# A nanobody against a DUF1476 domain-containing protein

Target, a DUF1476 domain-containing protein from Alphaproteobacteria (possibly one domain of it): MTTFDKREEGFERKFALDEEQKFKAEARRSKLLGLWVADKLGLSGDAAAAYAKEVVVADLEEAGDADVVRKVTKDLADKGITLPETELRAKMTELYAQAVQEVKAGI

Starting nanobody (VHH): EVQLVESGGGLVQPGGSLRLSCTTSTSRFPFMTAGWYRQAPGKQRELVASITSGGSTNYADSMKGRFTISRDNARNTVFLEMNNLTTEDTAVYYCNADAKINGVSLGLYWGQGTQVTVSS

This is the structural model for those sequences.
């Protein structure tokens, strides 16, 4: 291992952590969103935690957030709650910022 | 909908080998922890092996040296190579993929399982 290789490895590890941190932040954001939606659905305790995991699972089906938006909108509508997509996406942006802070803090 | 599809199970004689594969439909697989679990009749599901996104492996003590977990992130696939099988290895084998953040599972996907039967 040379000094040059060590420098390139350091950049690649930082870049890889940035990509992994983005994945972690997206998953964390969806957990936070799931908890927020669970409260609107009247779920608490273990039921709220289970719902949040369902939202994370939906987020991981493909890149982007289309599956999450679809799931959350349907689940709320099934309970007679209309949440406009623009308001949902604004909340998701807010929660993503929170998730980034939490992932970087190691929590 | 993310799907995990196991293959490679079947009937094998004691001392034989099998290679299980599990292919996932998500492009997010490279960032997930993958694992193989098994459930024998009348027993609880138990860890066989897991592999992190960075390639670190963990094996249950009874599988050490006989089983090898590996992954191919380009093909969204995790493998379990099983050697020197005994009748005690007879079980349904499940793969999973887990989004872990600092050791905390945020979301799990499970396959439907593939039967491995070790019988003379």
């Amino acid at each position: 291992m040379t000094t040059f290789d060590k420098r390139e490895e350091g950049f690649e590890r930082k870049f890889a952590l940035d990509e992994e941190q983005k994945f972690k932040a997206e998953a964390r954001r969806s957990k936070l969103l799931g908890l927020w939606v669970a409260d609107k659905l009247g779920l608490s305790g273990d039921a709220a935690a289970a719902y949040a995991k369902e939202v994370v699972v939906a987020d991981l089906e493909e890149a982007g957030d289309a599956d999450v938006v679809r799931k959350v909108t349907k689940d709320l509508a099934d309970k007679g709650i209309t949440l406009p997509e623009t308001e949902l996406r604004a909340k998701m942006t807010e929660l993503y910022a929170q998730a980034v802070q939490e992932v970087k803090a190691g929590i | 909908e993310v799907q995990l599809v196991e293959s490679g199970g079947g009937l094998v004689q004691p001392g034989g080998s099998l290679r299980l594969s599990c292919t996932t439909s998500t492009s997010r697989f490279p960032f997930m922890t993958a694992g193989w679990y098994r459930q024998a009749p009348g027993k609880q599901r138990e860890l066989v092996a897991s592999i992190t996104s960075g390639g670190s492996t963990n094996y249950a003590d009874s599988m050490k040296g006989r089983f090898t977990i590996s992954r191919d992130n380009a093909r969204n696939t995790v493998f379990l190579e099983m050697n020197n099988l005994t009748t005690e290895d007879t079980a349904v084998y499940y793969c999973n993929a887990d989004a872990k953040i600092n050791g905390v599972s945020l979301g799990l996907y499970w396959g439907q399982g593939t039967q491995v039967t070790v019988s003379s």

The site was mostly helical. It took in the target's E19 to K31 stretch, a second stretch from K53 to E61, and loop residues E62, A63, G106 and I107. Both chains are numbered sequentially, without an antibody numbering scheme.

All structures and outcomes here were computed, and none was measured. Each mutant was compared with the template, meaning the best design up to that point. The first template was the starting nanobody, which could not be placed reliably on the target.

## CDR2 and the flanks of CDR3

S53R, in the binder's CDR2, appeared to compromise predicted binding. Neither the serine nor the arginine version had a dependable pose, so contacts could not explain the drop. The starting nanobody remained the template.

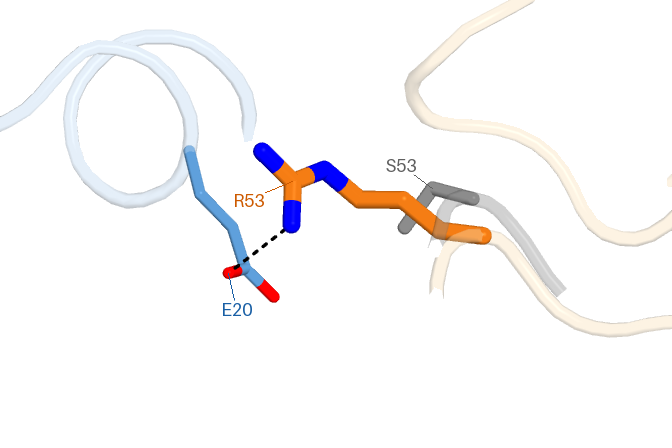
S53R near target E20, with the old side chain in gray, the new one in orange and target residues in blue. Throughout, dashed lines are the polar contacts of just the one model drawn; the description keeps to bonds found in a majority of the models.

With A99E, in CDR3, predicted binding went down. A small nonpolar side chain became a larger, charged one, but the placement was again too uncertain to show why that mattered. The mutation was dropped.

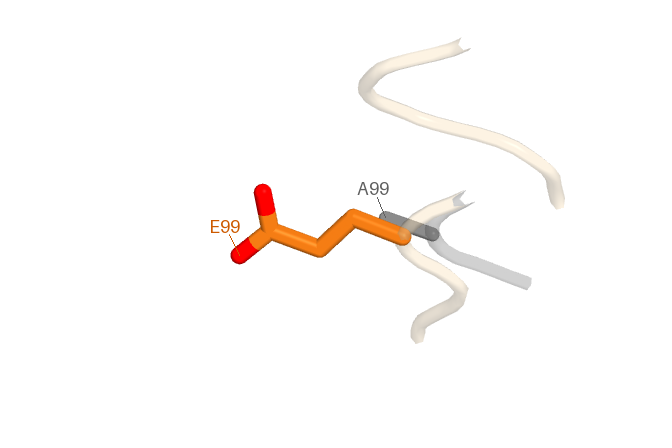
A99E, with the old binder laid onto the new pose and no target residue close enough to be drawn.

The Y109W mutant, altered at the end of CDR3, was predicted to outperform the template. The complex now had a credible pose, with the tryptophan lying against target V57 and L60. Its indole ring, which lacks tyrosine's hydroxyl, plausibly suited these aliphatic side chains. This mutant became the template.

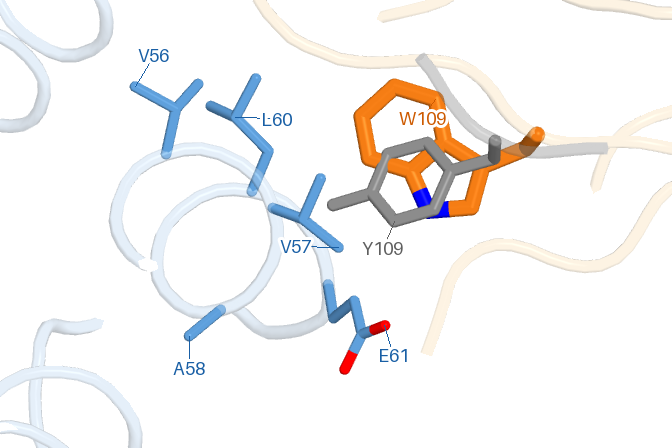
Y109W with target V56, V57, A58, L60 and E61.

## Loops around the target's E19 to K31 stretch

N102D, in CDR3, appeared neutral for predicted binding. The asparagine had only grazed target R28, G106 and I107, and the aspartate made no stable contact. Binder R28 gained a salt bridge to target D59, while binder L106 lost target A27 and K31, and binder W109 lost target V57. These shifts may have offset each other. The template was kept.

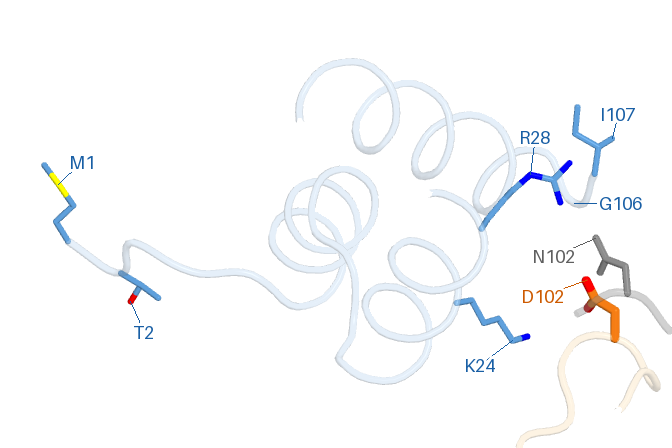
N102D with target residues including K24, R28, G106 and I107.

With S53N, predicted binding stayed put. Both small, uncharged polar residues just brushed target E20. Binder I101 gained contact with target F23, while binder L106 lost target K31 and binder W109 lost target V57. The serine was retained.

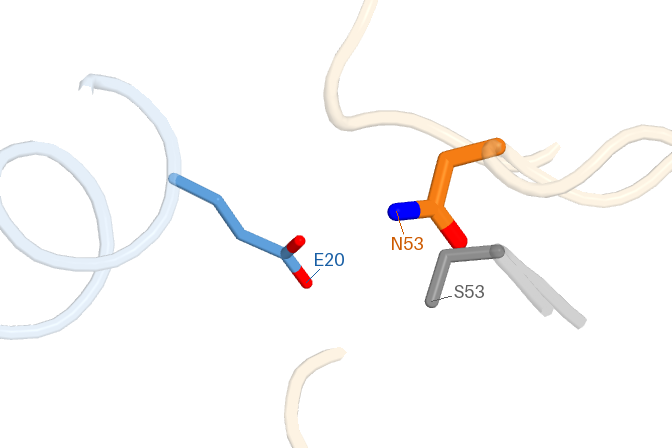
S53N beside target E20.

The F31P mutant, in CDR1, did worse than the template in the prediction. The phenylalanine had rested against target E19, E20 and F23, and with proline the complex had no reliable pose. Losing the aromatic ring was a likely cause, though proline could also have bent the loop. F31 was kept.

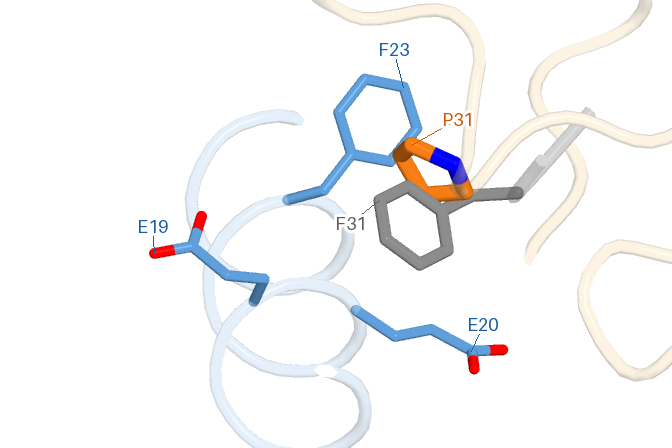
F31P with target E19, E20 and F23.

R28F and S53H, made together, appeared to weaken modelled binding. Binder R28, in CDR1, had lain along target F23 and L60 and formed a salt bridge with target E26, whereas binder S53 had hardly reached target E20. The mutant could not be placed with confidence. Phenylalanine cannot pair with a carboxylate, which made R28F the likelier cause, but it was not tested alone. Both mutations were dropped.

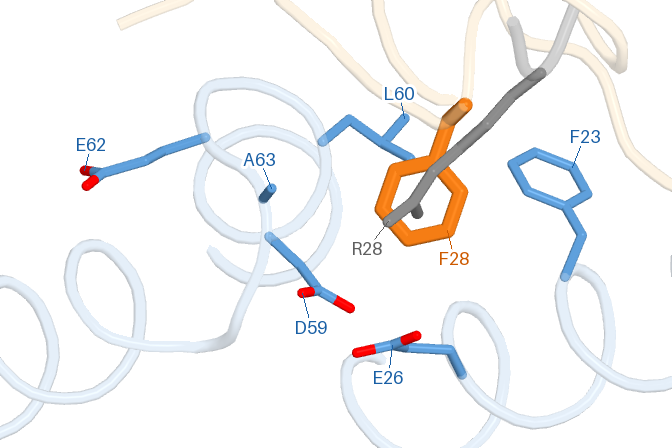
R28F with target F23, E26, D59, L60, E62 and A63.

## CDR3 across the helices

With I101P and W109V together, predicted binding went up. Proline kept the isoleucine's contact with target K24. Valine kept target V57 but gave up L60, which binder V2 in the framework now reached. The smaller residue at 109 may have let the binder's N-terminus settle closer, although this mutant alone could not separate the two mutations. Both entered the template.

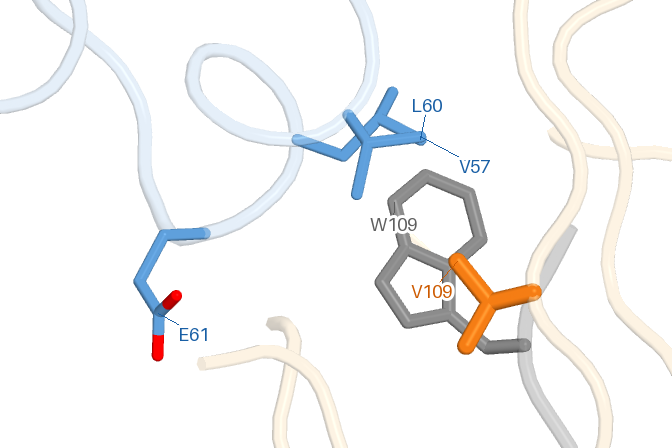
W109V with target V57, L60 and E61.

The N102S and L108Y double mutant was predicted to perform on par with the template. Binder N102 had hydrogen-bonded to the backbone of target I107, which the shorter serine only skimmed. Binder L108 had been at the fringe of target V57, and tyrosine added just a glancing contact with target K53. Neither mutation was carried forward.

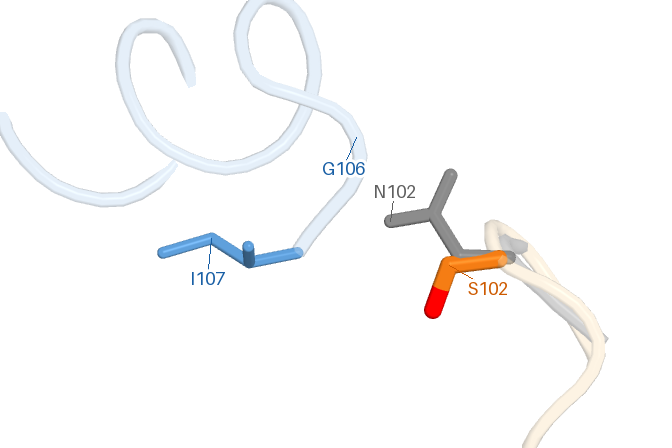
N102S with target G106 and I107.

L106W appeared to reduce predicted binding. The binder's leucine had sat among target A27, K31 and V56, bridging the two helical stretches. Tryptophan kept K31 but met target A52 and K53 in place of the other two, while binder P101 picked up target A27. The ring was probably too bulky for the leucine's niche, and the template stood.

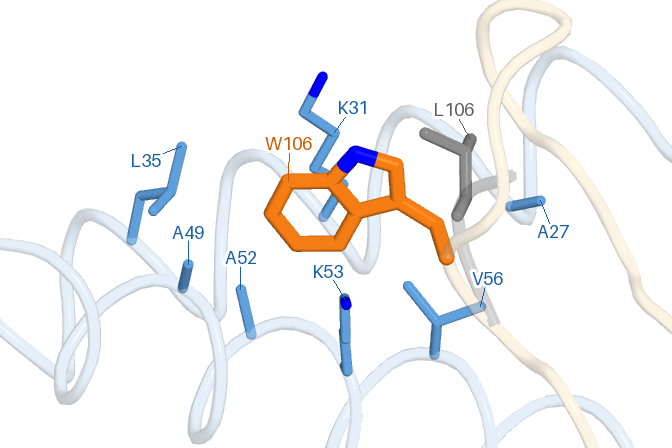
L106W with target residues including A27, K31, A52, K53 and V56.

With P101I, which restored the original residue, predicted binding rose sharply. Proline had contacted only target K24, whereas isoleucine lay against both K24 and R28 of the target. Binder N102 also gained a hydrogen bond to the backbone of target G106. Isoleucine probably covered the aliphatic stems of the two basic residues better and left the loop less constrained.

This mutant became the template. It differed from the Y109W design only by valine at 109, so the earlier double mutant's gain could be traced to W109V.

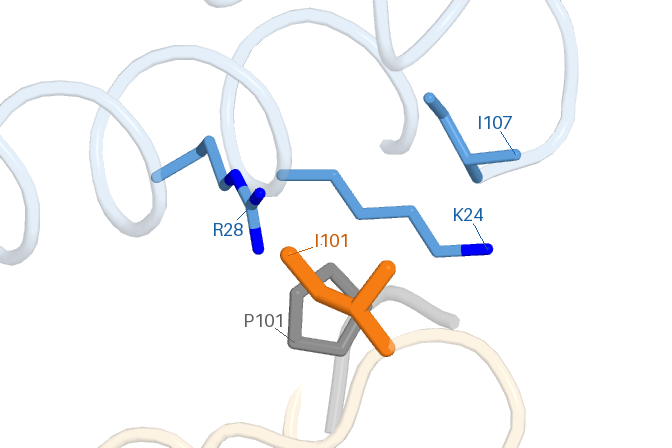
P101I with target K24, R28 and I107.

## The rim of the interface and CDR1

The S53D and G107A double mutant fell short of the template in the prediction. Binder S53 had by now formed a hydrogen bond to target E20, and aspartate put a like charge beside that glutamate. Binder G107 had lightly skirted target K53, V56, V57 and L60, and alanine pressed against V56 and V57.

Binder L106 lost target V56, and binder R28 lost its hydrogen bond to the backbone of target D59. Charge repulsion, crowding by the added methyl group, or both could have been responsible. Neither mutation was kept.

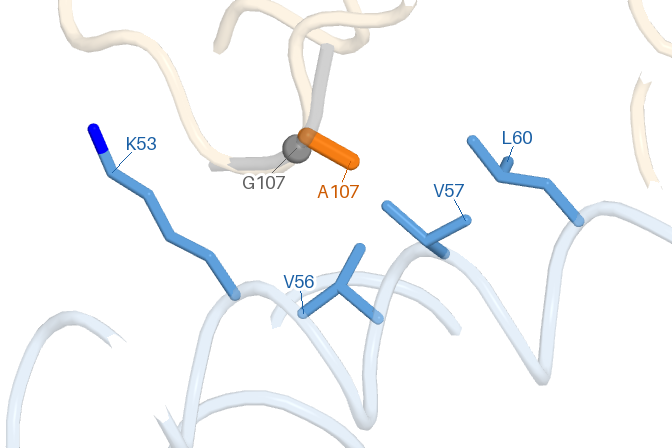
G107A with target K53, V56, V57 and L60.

S27Y, in CDR1, appeared to compromise predicted binding. Tyrosine made fuller contact with target E62 and A63 than serine had, but neighboring binder R28 lost its hydrogen bond to the target D59 backbone. The ring may have nudged the arginine out of position. The template was unchanged.

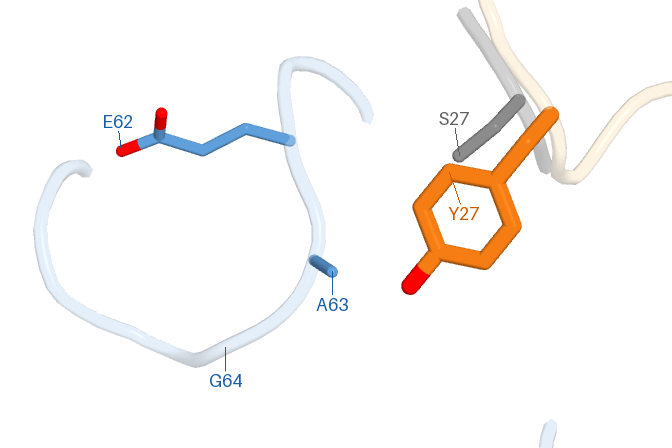
S27Y with target E62, A63 and G64.

With T26K and L108W together, predicted binding went down. Binder T26 had hydrogen-bonded to the backbone of target L60, and lysine instead lay against target E61. At binder 108, a faint contact with target V57 gave way to tryptophan resting on target K53. Binder R28 gained a salt bridge to target D59. The lost backbone bond may have outweighed these gains, but neither mutation was tested alone, and both were dropped.

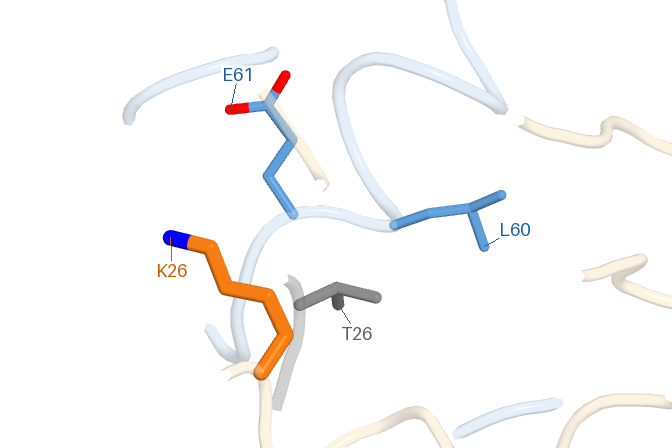
T26K with target L60 and E61.

The S105D mutant, in CDR3, was predicted to perform far worse than the template. Serine and aspartate alike made only marginal contact with target K53, so the local contacts did not explain the size of the drop. Farther away, binder R28 lost both its hydrogen bond to the target D59 backbone and its contact with target L60, suggesting a shifted pose. The serine stayed.

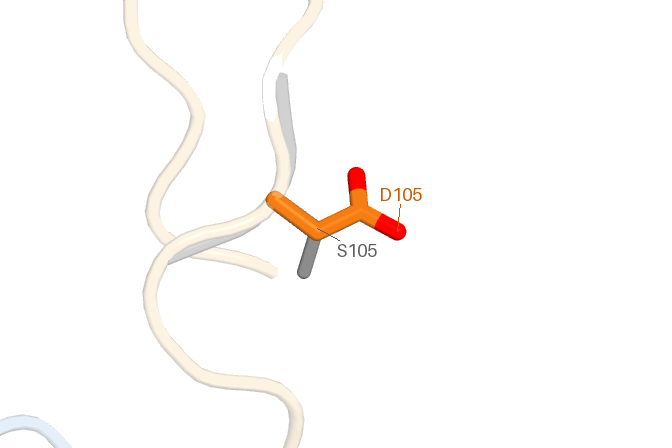
S105D, with no target residue close enough to be drawn.

F31G appeared to weaken predicted binding severely. Glycine removed the side chain that had covered target E19, E20 and F23, and no dependable pose remained. Proline had had the same effect on the pose, which pointed to the phenyl ring as an anchor. The mutation was discarded.

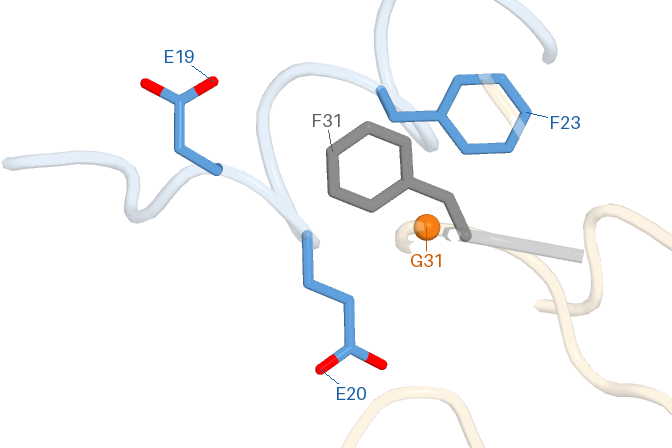
F31G with target E19, E20 and F23.

## The resulting interface

The best design was the template produced by P101I: EVQLVESGGGLVQPGGSLRLSCTTSTSRFPFMTAGWYRQAPGKQRELVASITSGGSTNYADSMKGRFTISRDNARNTVFLEMNNLTTEDTAVYYCNADAKINGVSLGLVWGQGTQVTVSS

It differed from the starting nanobody only by Y109V, yet it was predicted to bind far better and had a confidently modelled interface.

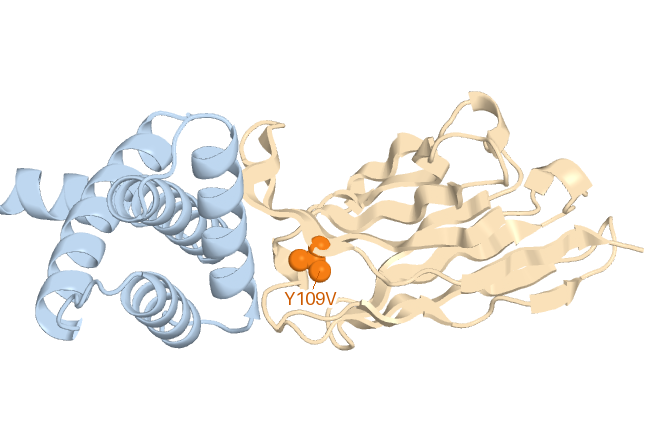
The whole final complex, with the target in pale blue, the binder in pale orange and the side chain that differs from the start as orange spheres.

## What the predictions favored

The predictions favored nonpolar cover over target F23, V56, V57 and L60. On the binder, that meant an aromatic ring at 31, a compact valine at 109, leucine at 106 between the helices, and isoleucine at 101 along target K24 and R28. Binder V2, M32 and A99 also enclosed target L60, and A99 reached target F23 as well.

Polar contacts surrounded this core. Arginine suited binder position 28, where it lay across target F23 and L60, paired with target E26 and bonded to the target D59 backbone. Binder T26 and N102 bonded to the backbones of target L60 and G106, and the backbone of binder E1 and V2 bonded to target E61. Position 53, facing target E20, suited a small, uncharged polar residue. Positions 102 and 108 tolerated some change in earlier templates.

The predictions disfavored removing the ring at binder 31, proline at 101, bulky aromatics at 27 or 106, and acidic residues at 99 or 105. Arginine at 53 also fared worse, though only in a design without a reliable pose. R28F, S53H, S53D, G107A, T26K and L108W lost ground only in pairs, so the case against each was less certain. Added contact at the rim was not favored when it came at the cost of a hydrogen bond to the target's backbone.